# Mutating a nanobody against a Rhizobium DUF982 domain-containing protein

Target, the DUF982 domain-containing protein: MPELSPVPIKEISAQIHGVGGYKTVHTVADLAGILMSNNWPKKAGDPFFQRAIAACLTALEVQGQGEKARKAFVDAARKAGITVLPDDAVRH

Starting nanobody, numbered sequentially rather than by an antibody scheme: QVQLVESGGGLVQAEGSLRLSCLVSGDVSFILYIGWYRQAPGKQREFVARINVLDKTYYADSVRGRFTISKDNSKKTLYLQMGSLQPEDTAVYYCRLFSSEHYWGQGTQVTVSS

A model of the two together, with the target as the first chain:
Amino acid sequence: MPELSPVPIKEISAQIHGVGGYKTVHTVADLAGILMSNNWPKKAGDPFFQRAIAACLTALEVQGQGEKARKAFVDAARKAGITVLPDDAVRH
Amino acid sequence: QVQLVESGGGLVQAEGSLRLSCLVSGDVSFILYIGWYRQAPGKQREFVARINVLDKTYYADSVRGRFTISKDNSKKTLYLQMGSLQPEDTAVYYCRLFSSEHYWGQGTQVTVSS
């Protein structure tokens, strides 16, 4: 098994602490932490949550694919009603 | 802070068994992986076994089929049941927790005599 590291990602800020309450993270390990936190609204029975946590664990196990895990996190956040920046703010 | 305390090490004859415990204490918001590593004299520390947050288990090839990792969430305790022990299993065994950071225990000595 490869040595575990947090696996870097492009910066993301998730609104998990109410209005204006963003948490900014830079690693897959931190994405998984947000998903598993008490601030995440629904875990059991949510296929978006399940895909996101699975993608995070896969990235940690292979020590790569951080951006794939980040994308799965963004999809889960949007389904859960959690705003993510910059992803939700970018319009051109 | 998070603290990991191993116990259950000792001297055992070849083909014997031991059960290691790791007590997790402190402010642990989440655990992505928790597991065991070992270091024999003059060797680099190596992976033994771990459990991820979804309860999937992983084993090094050298221990697969002989060692079983398990946990008891109510006791905040990780276990390693070691069977069919051989002299090459002699090492200091470390509990390791991975969240956004790595935490290590102090280690417990396992010595397997021939």

All structures and binding effects below were computed, and however plausible, none was measured.

## Tyr33Arg/Arg50Val

Tyr33Arg in CDR1 with Arg50Val in CDR2 was predicted to impair binding severely, leaving no reliable model of the complex. Binder Tyr33 had rested against target Leu4, Leu57, Leu60 and Glu61, while Arg50 only grazed the target. Placing a charge among those leucines was plausibly costly, although the mutations were not tested separately.

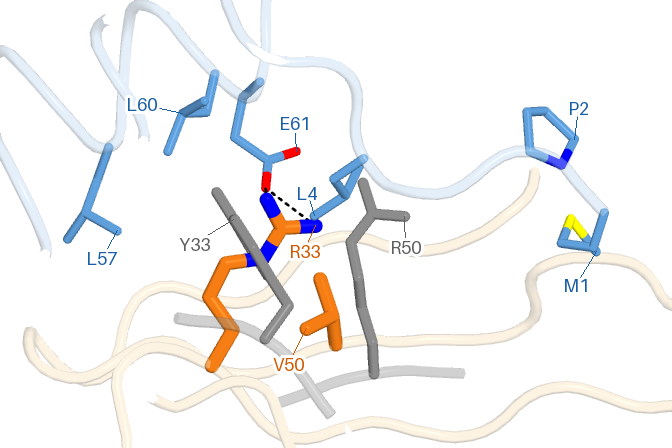
Tyr33Arg/Arg50Val near target Leu4, Leu57, Leu60 and Glu61, with old side chains gray, new ones orange and target residues blue. Only one of the repeated predictions is pictured each time, with dashes for its possible hydrogen bonds; only those that persist from model to model count as bonds in the text.

## Arg96Thr

This CDR3 mutation outperformed the starting design in silico and became the running best. Threonine gave up arginine's salt bridge to target Glu3 and made no lasting contact itself. However, binder Arg45 and Trp104 now engaged Glu3, and Tyr37 hydrogen-bonded to the backbone of target Pro2. The smaller side chain may have let the target's N-terminal loop settle against these residues.

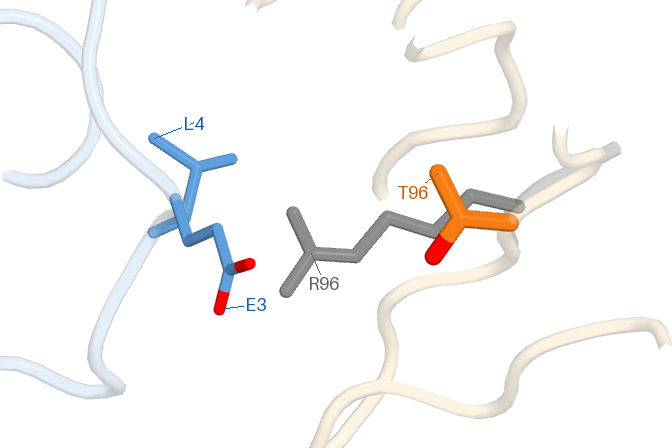
Arg96Thr beside target Glu3 and Leu4.

## Tyr33Phe/Phe98Tyr

With Tyr33Phe/Phe98Tyr, the modelled interaction got stronger, and both mutations were kept. Binder Phe33 lost tyrosine's hydrogen bonds to target Leu57 and Glu61 but still lay against Leu4, Leu57 and Leu60, a greasy patch suited to a nonpolar ring. In CDR3, Tyr98 touched fewer residues than phenylalanine had but hydrogen-bonded to the backbone of target Ser5. Either change could have supplied the gain.

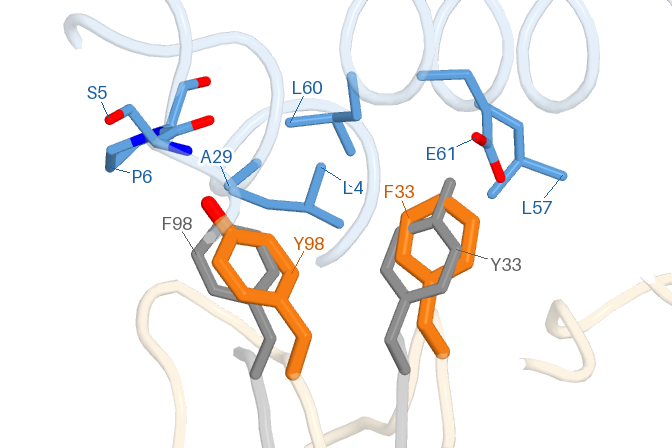
Tyr33Phe/Phe98Tyr among target Leu4, Ser5, Leu57 and Leu60.

## Thr96Arg

Restoring arginine was computed to be highly unfavorable against the running best. Binder Arg96 regained its salt bridge to target Glu3 and hydrogen-bonded to that residue's backbone, but binder His102 and Trp104 lost their packing there. In these surroundings, the charge pair apparently did not repay the contacts it displaced.

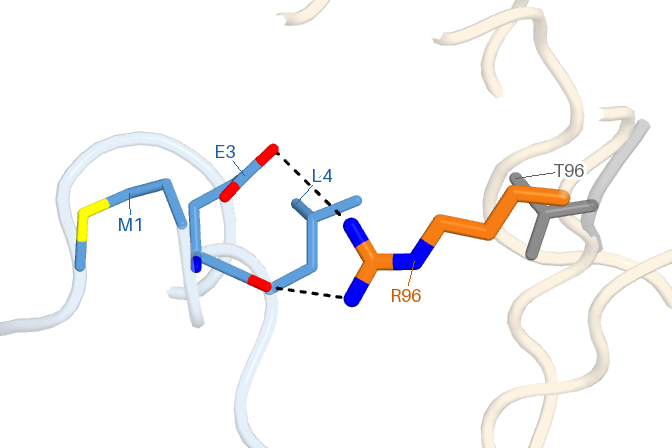
Thr96Arg near target Met1, Glu3 and Leu4.

## Val28Gly/Tyr58Asn/Ser100Thr

Together these mutations were expected to help, and all were carried forward. In CDR2, Asn58 hydrogen-bonded to target Glu61, where tyrosine had only packed. In CDR3, Thr100 settled against target Ala29, which serine had merely brushed. An amide suits a carboxylate and an added methyl suits alanine, but neither effect was isolated. Binder position 28 made no persistent contact before or after.

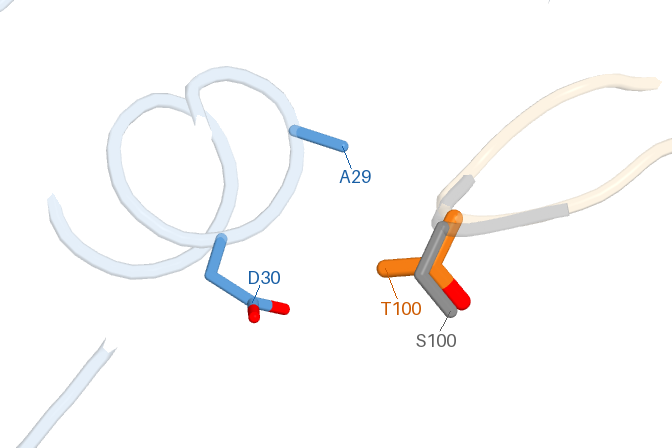
Ser100Thr next to target Ala29 and Asp30.

## Thr57Ile

Thr57Ile in CDR2 left predicted binding essentially unchanged and was not adopted. Neither side chain held onto the target, so the added hydrophobicity had no evident partner. Binder Arg45 and Arg50 lost contacts with target Glu3 and Leu4, respectively, without apparent cost.

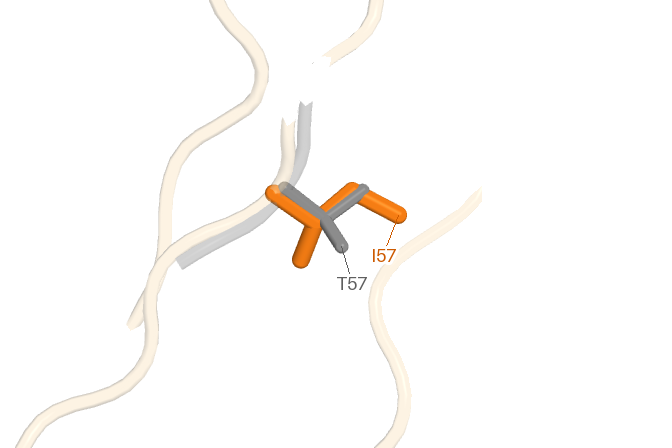
Thr57Ile, with no target residue close enough to be drawn.

## Leu32Ile/Tyr98Gly

This variant underperformed the running best badly in silico and yielded no dependable binding arrangement. In CDR1, Leu32 had touched target Ala32 and Leu57, while binder Tyr98 had covered target Leu4 and Leu60. Glycine removed that ring entirely, a likely penalty, though isoleucine's branching near the backbone may also have fitted poorly.

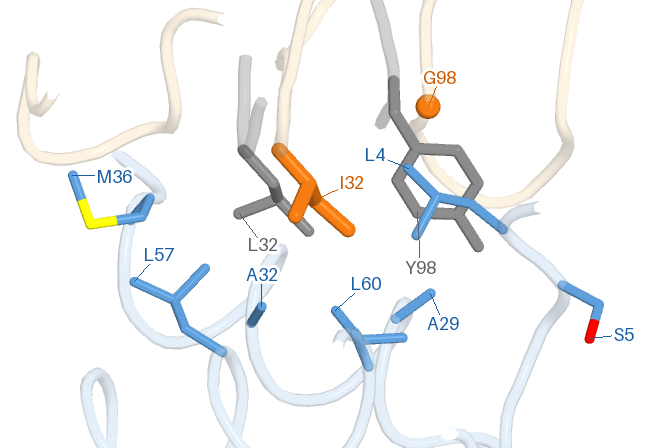
Leu32Ile/Tyr98Gly near target Leu4, Ala32, Leu57 and Leu60.

## Phe33Tyr/Leu54Pro/Tyr98Leu

A large loss of binding was predicted for this combination, which could not be placed convincingly on the target. Binder Leu54, in CDR2, had lain along the target helix at Ile53, Ala54 and Leu57. Proline may have distorted the loop, and Leu98 removed an aromatic ring. Tyr33 had been compatible with earlier complexes, making it a less likely sole cause.

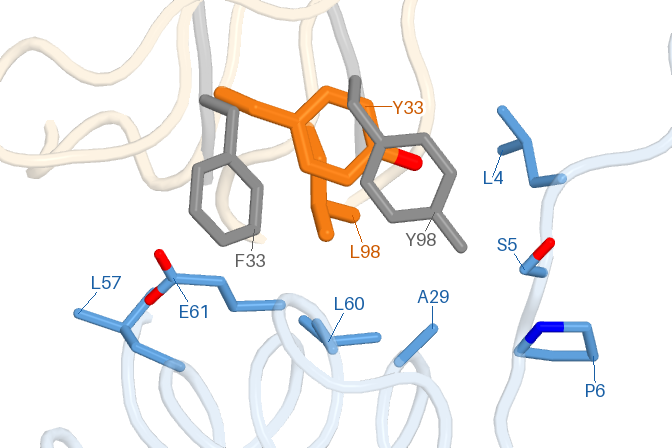
Phe33Tyr and Tyr98Leu around target Leu4, Leu57, Leu60 and Glu61.

## Phe30Leu/Tyr98Phe/His102Lys

The modelled interaction got weaker with these mutations, which were dropped. In CDR1, Leu30 retained contact with target Gly33 and Met36. In CDR3, Phe98 touched more residues than tyrosine, and Lys102 added a salt bridge to target Glu3. Those gains did not explain the decline, but binder Leu32, Leu54 and Thr100 each lost a contact, suggesting a shifted fit.

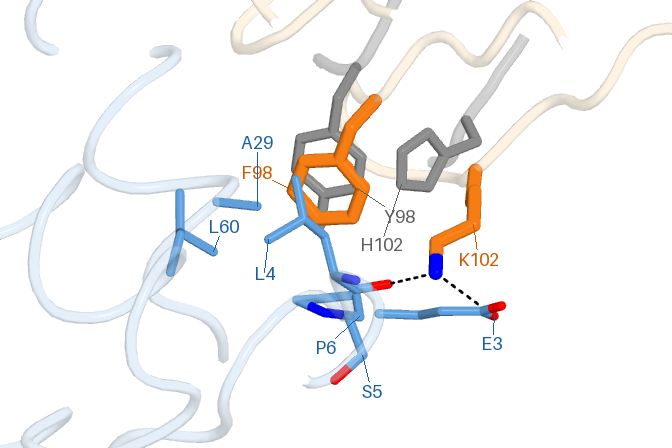
Tyr98Phe and His102Lys along target Glu3, Leu4, Ser5 and Pro6.

## Phe30Ile/Asn58His/Ser99Thr

This set was expected to hurt relative to the running best. Binder Ile30 still reached target Met36 but no longer Gly33, whose lack of a side chain may favor a flat ring against the helix. Binder His58 preserved the hydrogen bond to target Glu61, and Thr99 in CDR3, like serine, only skimmed target Ala29. Position 30 was thus a suspect, though an unconfirmed one.

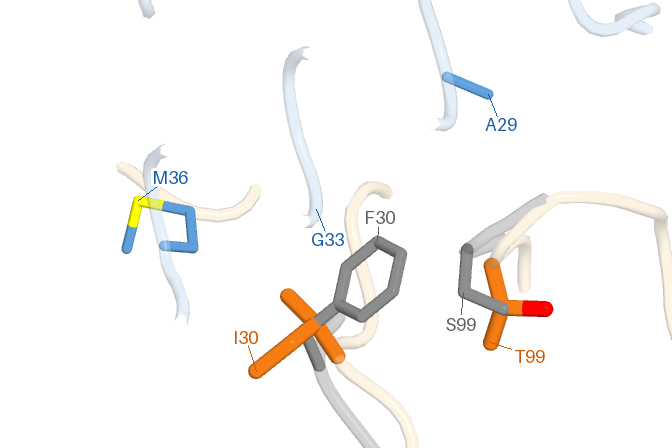
Phe30Ile and Ser99Thr near target Ala29, Gly33 and Met36.

## Leu32Tyr

On its own, Leu32Tyr was predicted to impair binding greatly. Tyrosine hydrogen-bonded to the backbone of target Ala29 and Gly33 but gave up leucine's contact with target Leu57. Binder Phe30 lost its hold on target Gly33, and binder Tyr37 and Arg45 lost theirs on Glu3. The larger, more polar side chain probably disturbed the surrounding fit.

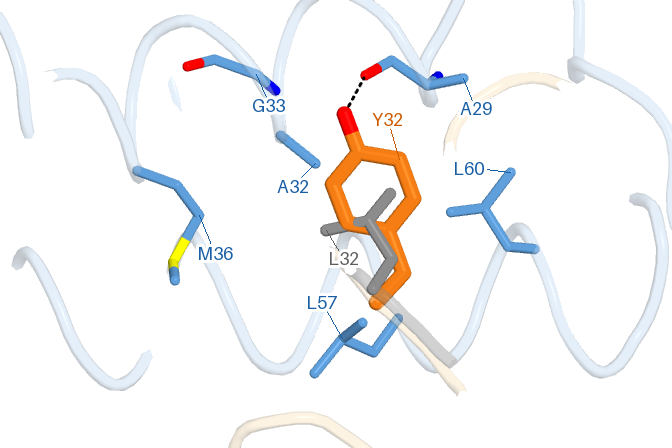
Leu32Tyr among target Ala29, Ala32, Gly33 and Leu57.

## Tyr98Trp/Thr100Asn

This CDR3 pair was computed to be strongly unfavorable. Binder Trp98 spread across target Leu4, Ser5, Pro6, Ala29 and Leu60 and hydrogen-bonded to the Leu4 backbone, while binder His102 lost both its packing and its hydrogen bond there. The bulky indole may have displaced its neighbor. Binder Asn100 also gave up threonine's close contact with target Ala29.

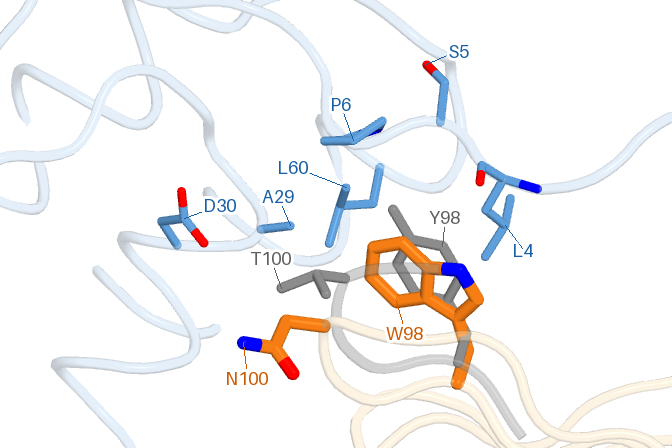
Tyr98Trp/Thr100Asn beside target Leu4, Pro6, Ala29 and Asp30.

## Tyr98Leu/Thr100Ser

Here the modelled interaction became much weaker. Binder Leu98 still touched target Leu4 and Leu60, and Ser100 traded packing on target Ala29 for a hydrogen bond to Asp30. Farther away, binder Leu32 and Asn52 slipped off target Leu57. Because earlier running bests had tolerated Ser100, losing the ring at position 98 seemed the likelier cause.

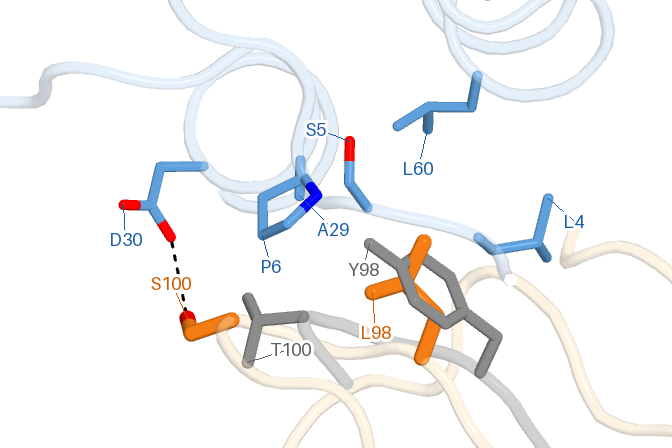
Tyr98Leu/Thr100Ser near target Leu4, Ala29, Asp30 and Leu60.

## Leu54Phe/Tyr98Ile

In silico, this variant fell far short of the running best. Binder Phe54 met the same target residues as leucine, Ile53, Ala54 and Leu57, whereas Ile98 kept target Leu4 but lost Leu60. A short, branched side chain perhaps could not span the target's loop and helix, although Phe54 may have shared the blame.

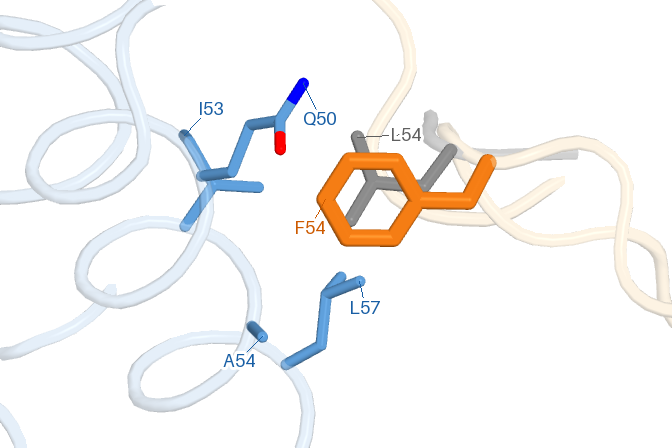
Leu54Phe by target Gln50, Ile53, Ala54 and Leu57.

## Phe33Leu

Phe33Leu alone was predicted to impair binding and was discarded. Phenylalanine had pressed against target Leu4, Leu57, Leu60 and Glu61, but leucine only grazed Leu4 and Glu61. Binder Leu32 picked up target Leu60, evidently without compensating. Hydrophobicity therefore seemed insufficient at this position without the ring's reach and breadth.

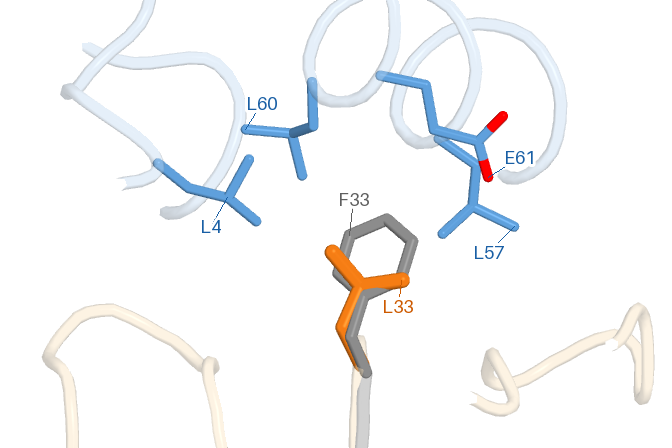
Phe33Leu facing target Leu4, Leu57, Leu60 and Glu61.

## Val53Leu/Thr96Arg/His102Phe

These mutations were computed to be favorable together, giving a new running best. In CDR2, the longer Leu53 reached target Met36 and Ile53 as well as Leu57. Binder Phe102 exchanged histidine's Glu3 contact and backbone hydrogen bond for packing along target Leu4, Ser5 and Pro6. Binder Arg96 again formed a salt bridge with target Glu3.

Arginine had been costly on its own, so either the new hydrophobic contacts outweighed that cost or replacing His102 eased competition around target Glu3. The combined result could not distinguish these explanations.

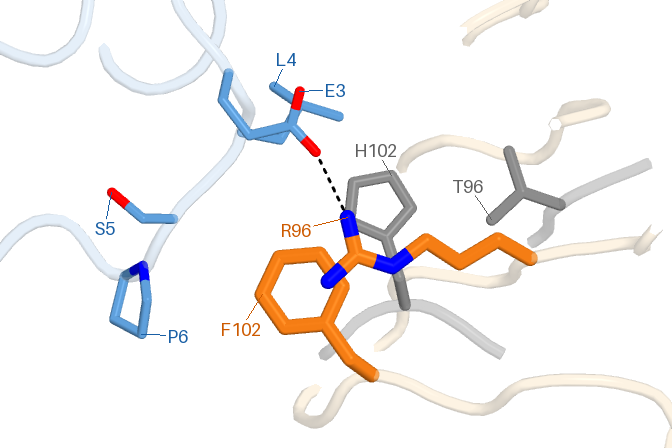
His102Phe and Thr96Arg along target Glu3, Leu4, Ser5 and Pro6.

## Arg50Tyr/Tyr98Phe

This pair underperformed the updated running best in silico and was not kept. Binder Tyr50 exchanged arginine's contact with target Leu4 for packing on Met1 and a hydrogen bond to Glu61, while Phe98 added Leu4 to its Ala29 and Leu60 contacts. Binder Phe30, Leu32 and Asn52 each lost a contact on the target's helices, which may have outweighed the local gains.

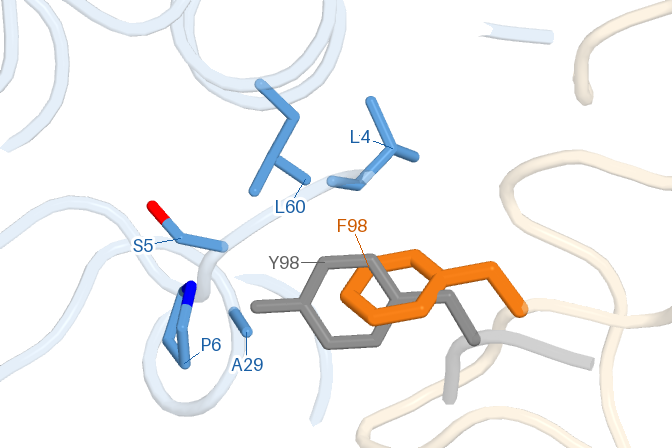
Tyr98Phe among target Leu4, Ser5, Pro6, Ala29 and Leu60.

## The final design

The best design overall was the Val53Leu/Thr96Arg/His102Phe variant, which had a confidently modelled interface and far outperformed the start in silico. Its net mutations were Val28Gly/Tyr33Phe/Val53Leu/Tyr58Asn/Phe98Tyr/Ser100Thr/His102Phe.

Final sequence: QVQLVESGGGLVQAEGSLRLSCLVSGDGSFILFIGWYRQAPGKQREFVARINLLDKTNYADSVRGRFTISKDNSKKTLYLQMGSLQPEDTAVYYCRLYSTEFYWGQGTQVTVSS

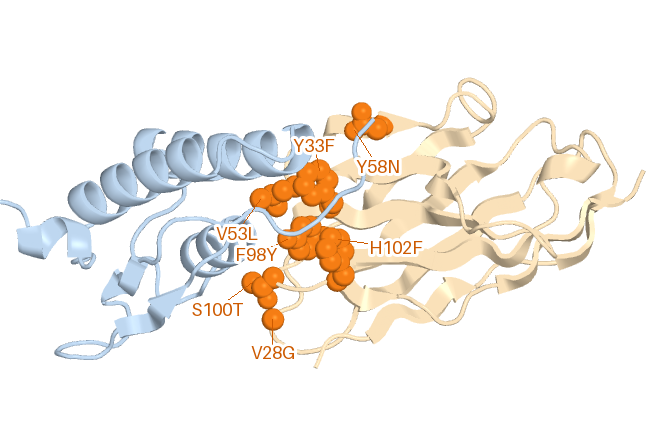
The final complex, with the target pale blue, the binder pale orange and side chains that differ from the start as orange spheres.

## What this target wants from a binder

The predictions favored well-fitted hydrophobic coverage of the target's N-terminal loop and adjoining helices. Binder position 33 did best with phenylalanine against target Leu4, Leu57 and Leu60, and position 98 with tyrosine against Ala29 and Leu60, although the latter preference was never isolated. Binder Phe30, Leu32, Leu53 and Leu54 covered the helical surface from target Ala29 to Met36 and around Ile53 and Leu57, while Phe102 lay along target Leu4 to Pro6.

Charged partners suited the acidic residues, with binder Arg96 meeting target Glu3 and Lys56 meeting Glu61 in the final model, but Arg96 paid off only in some combinations, if at all. The predictions argued against tyrosine at binder position 32, leucine at 33 and, less directly, arginine at 33, proline at 54 and either tryptophan or a nonaromatic residue at 98. They also disfavored adding hydrogen bonds or salt bridges at the expense of neighboring packing.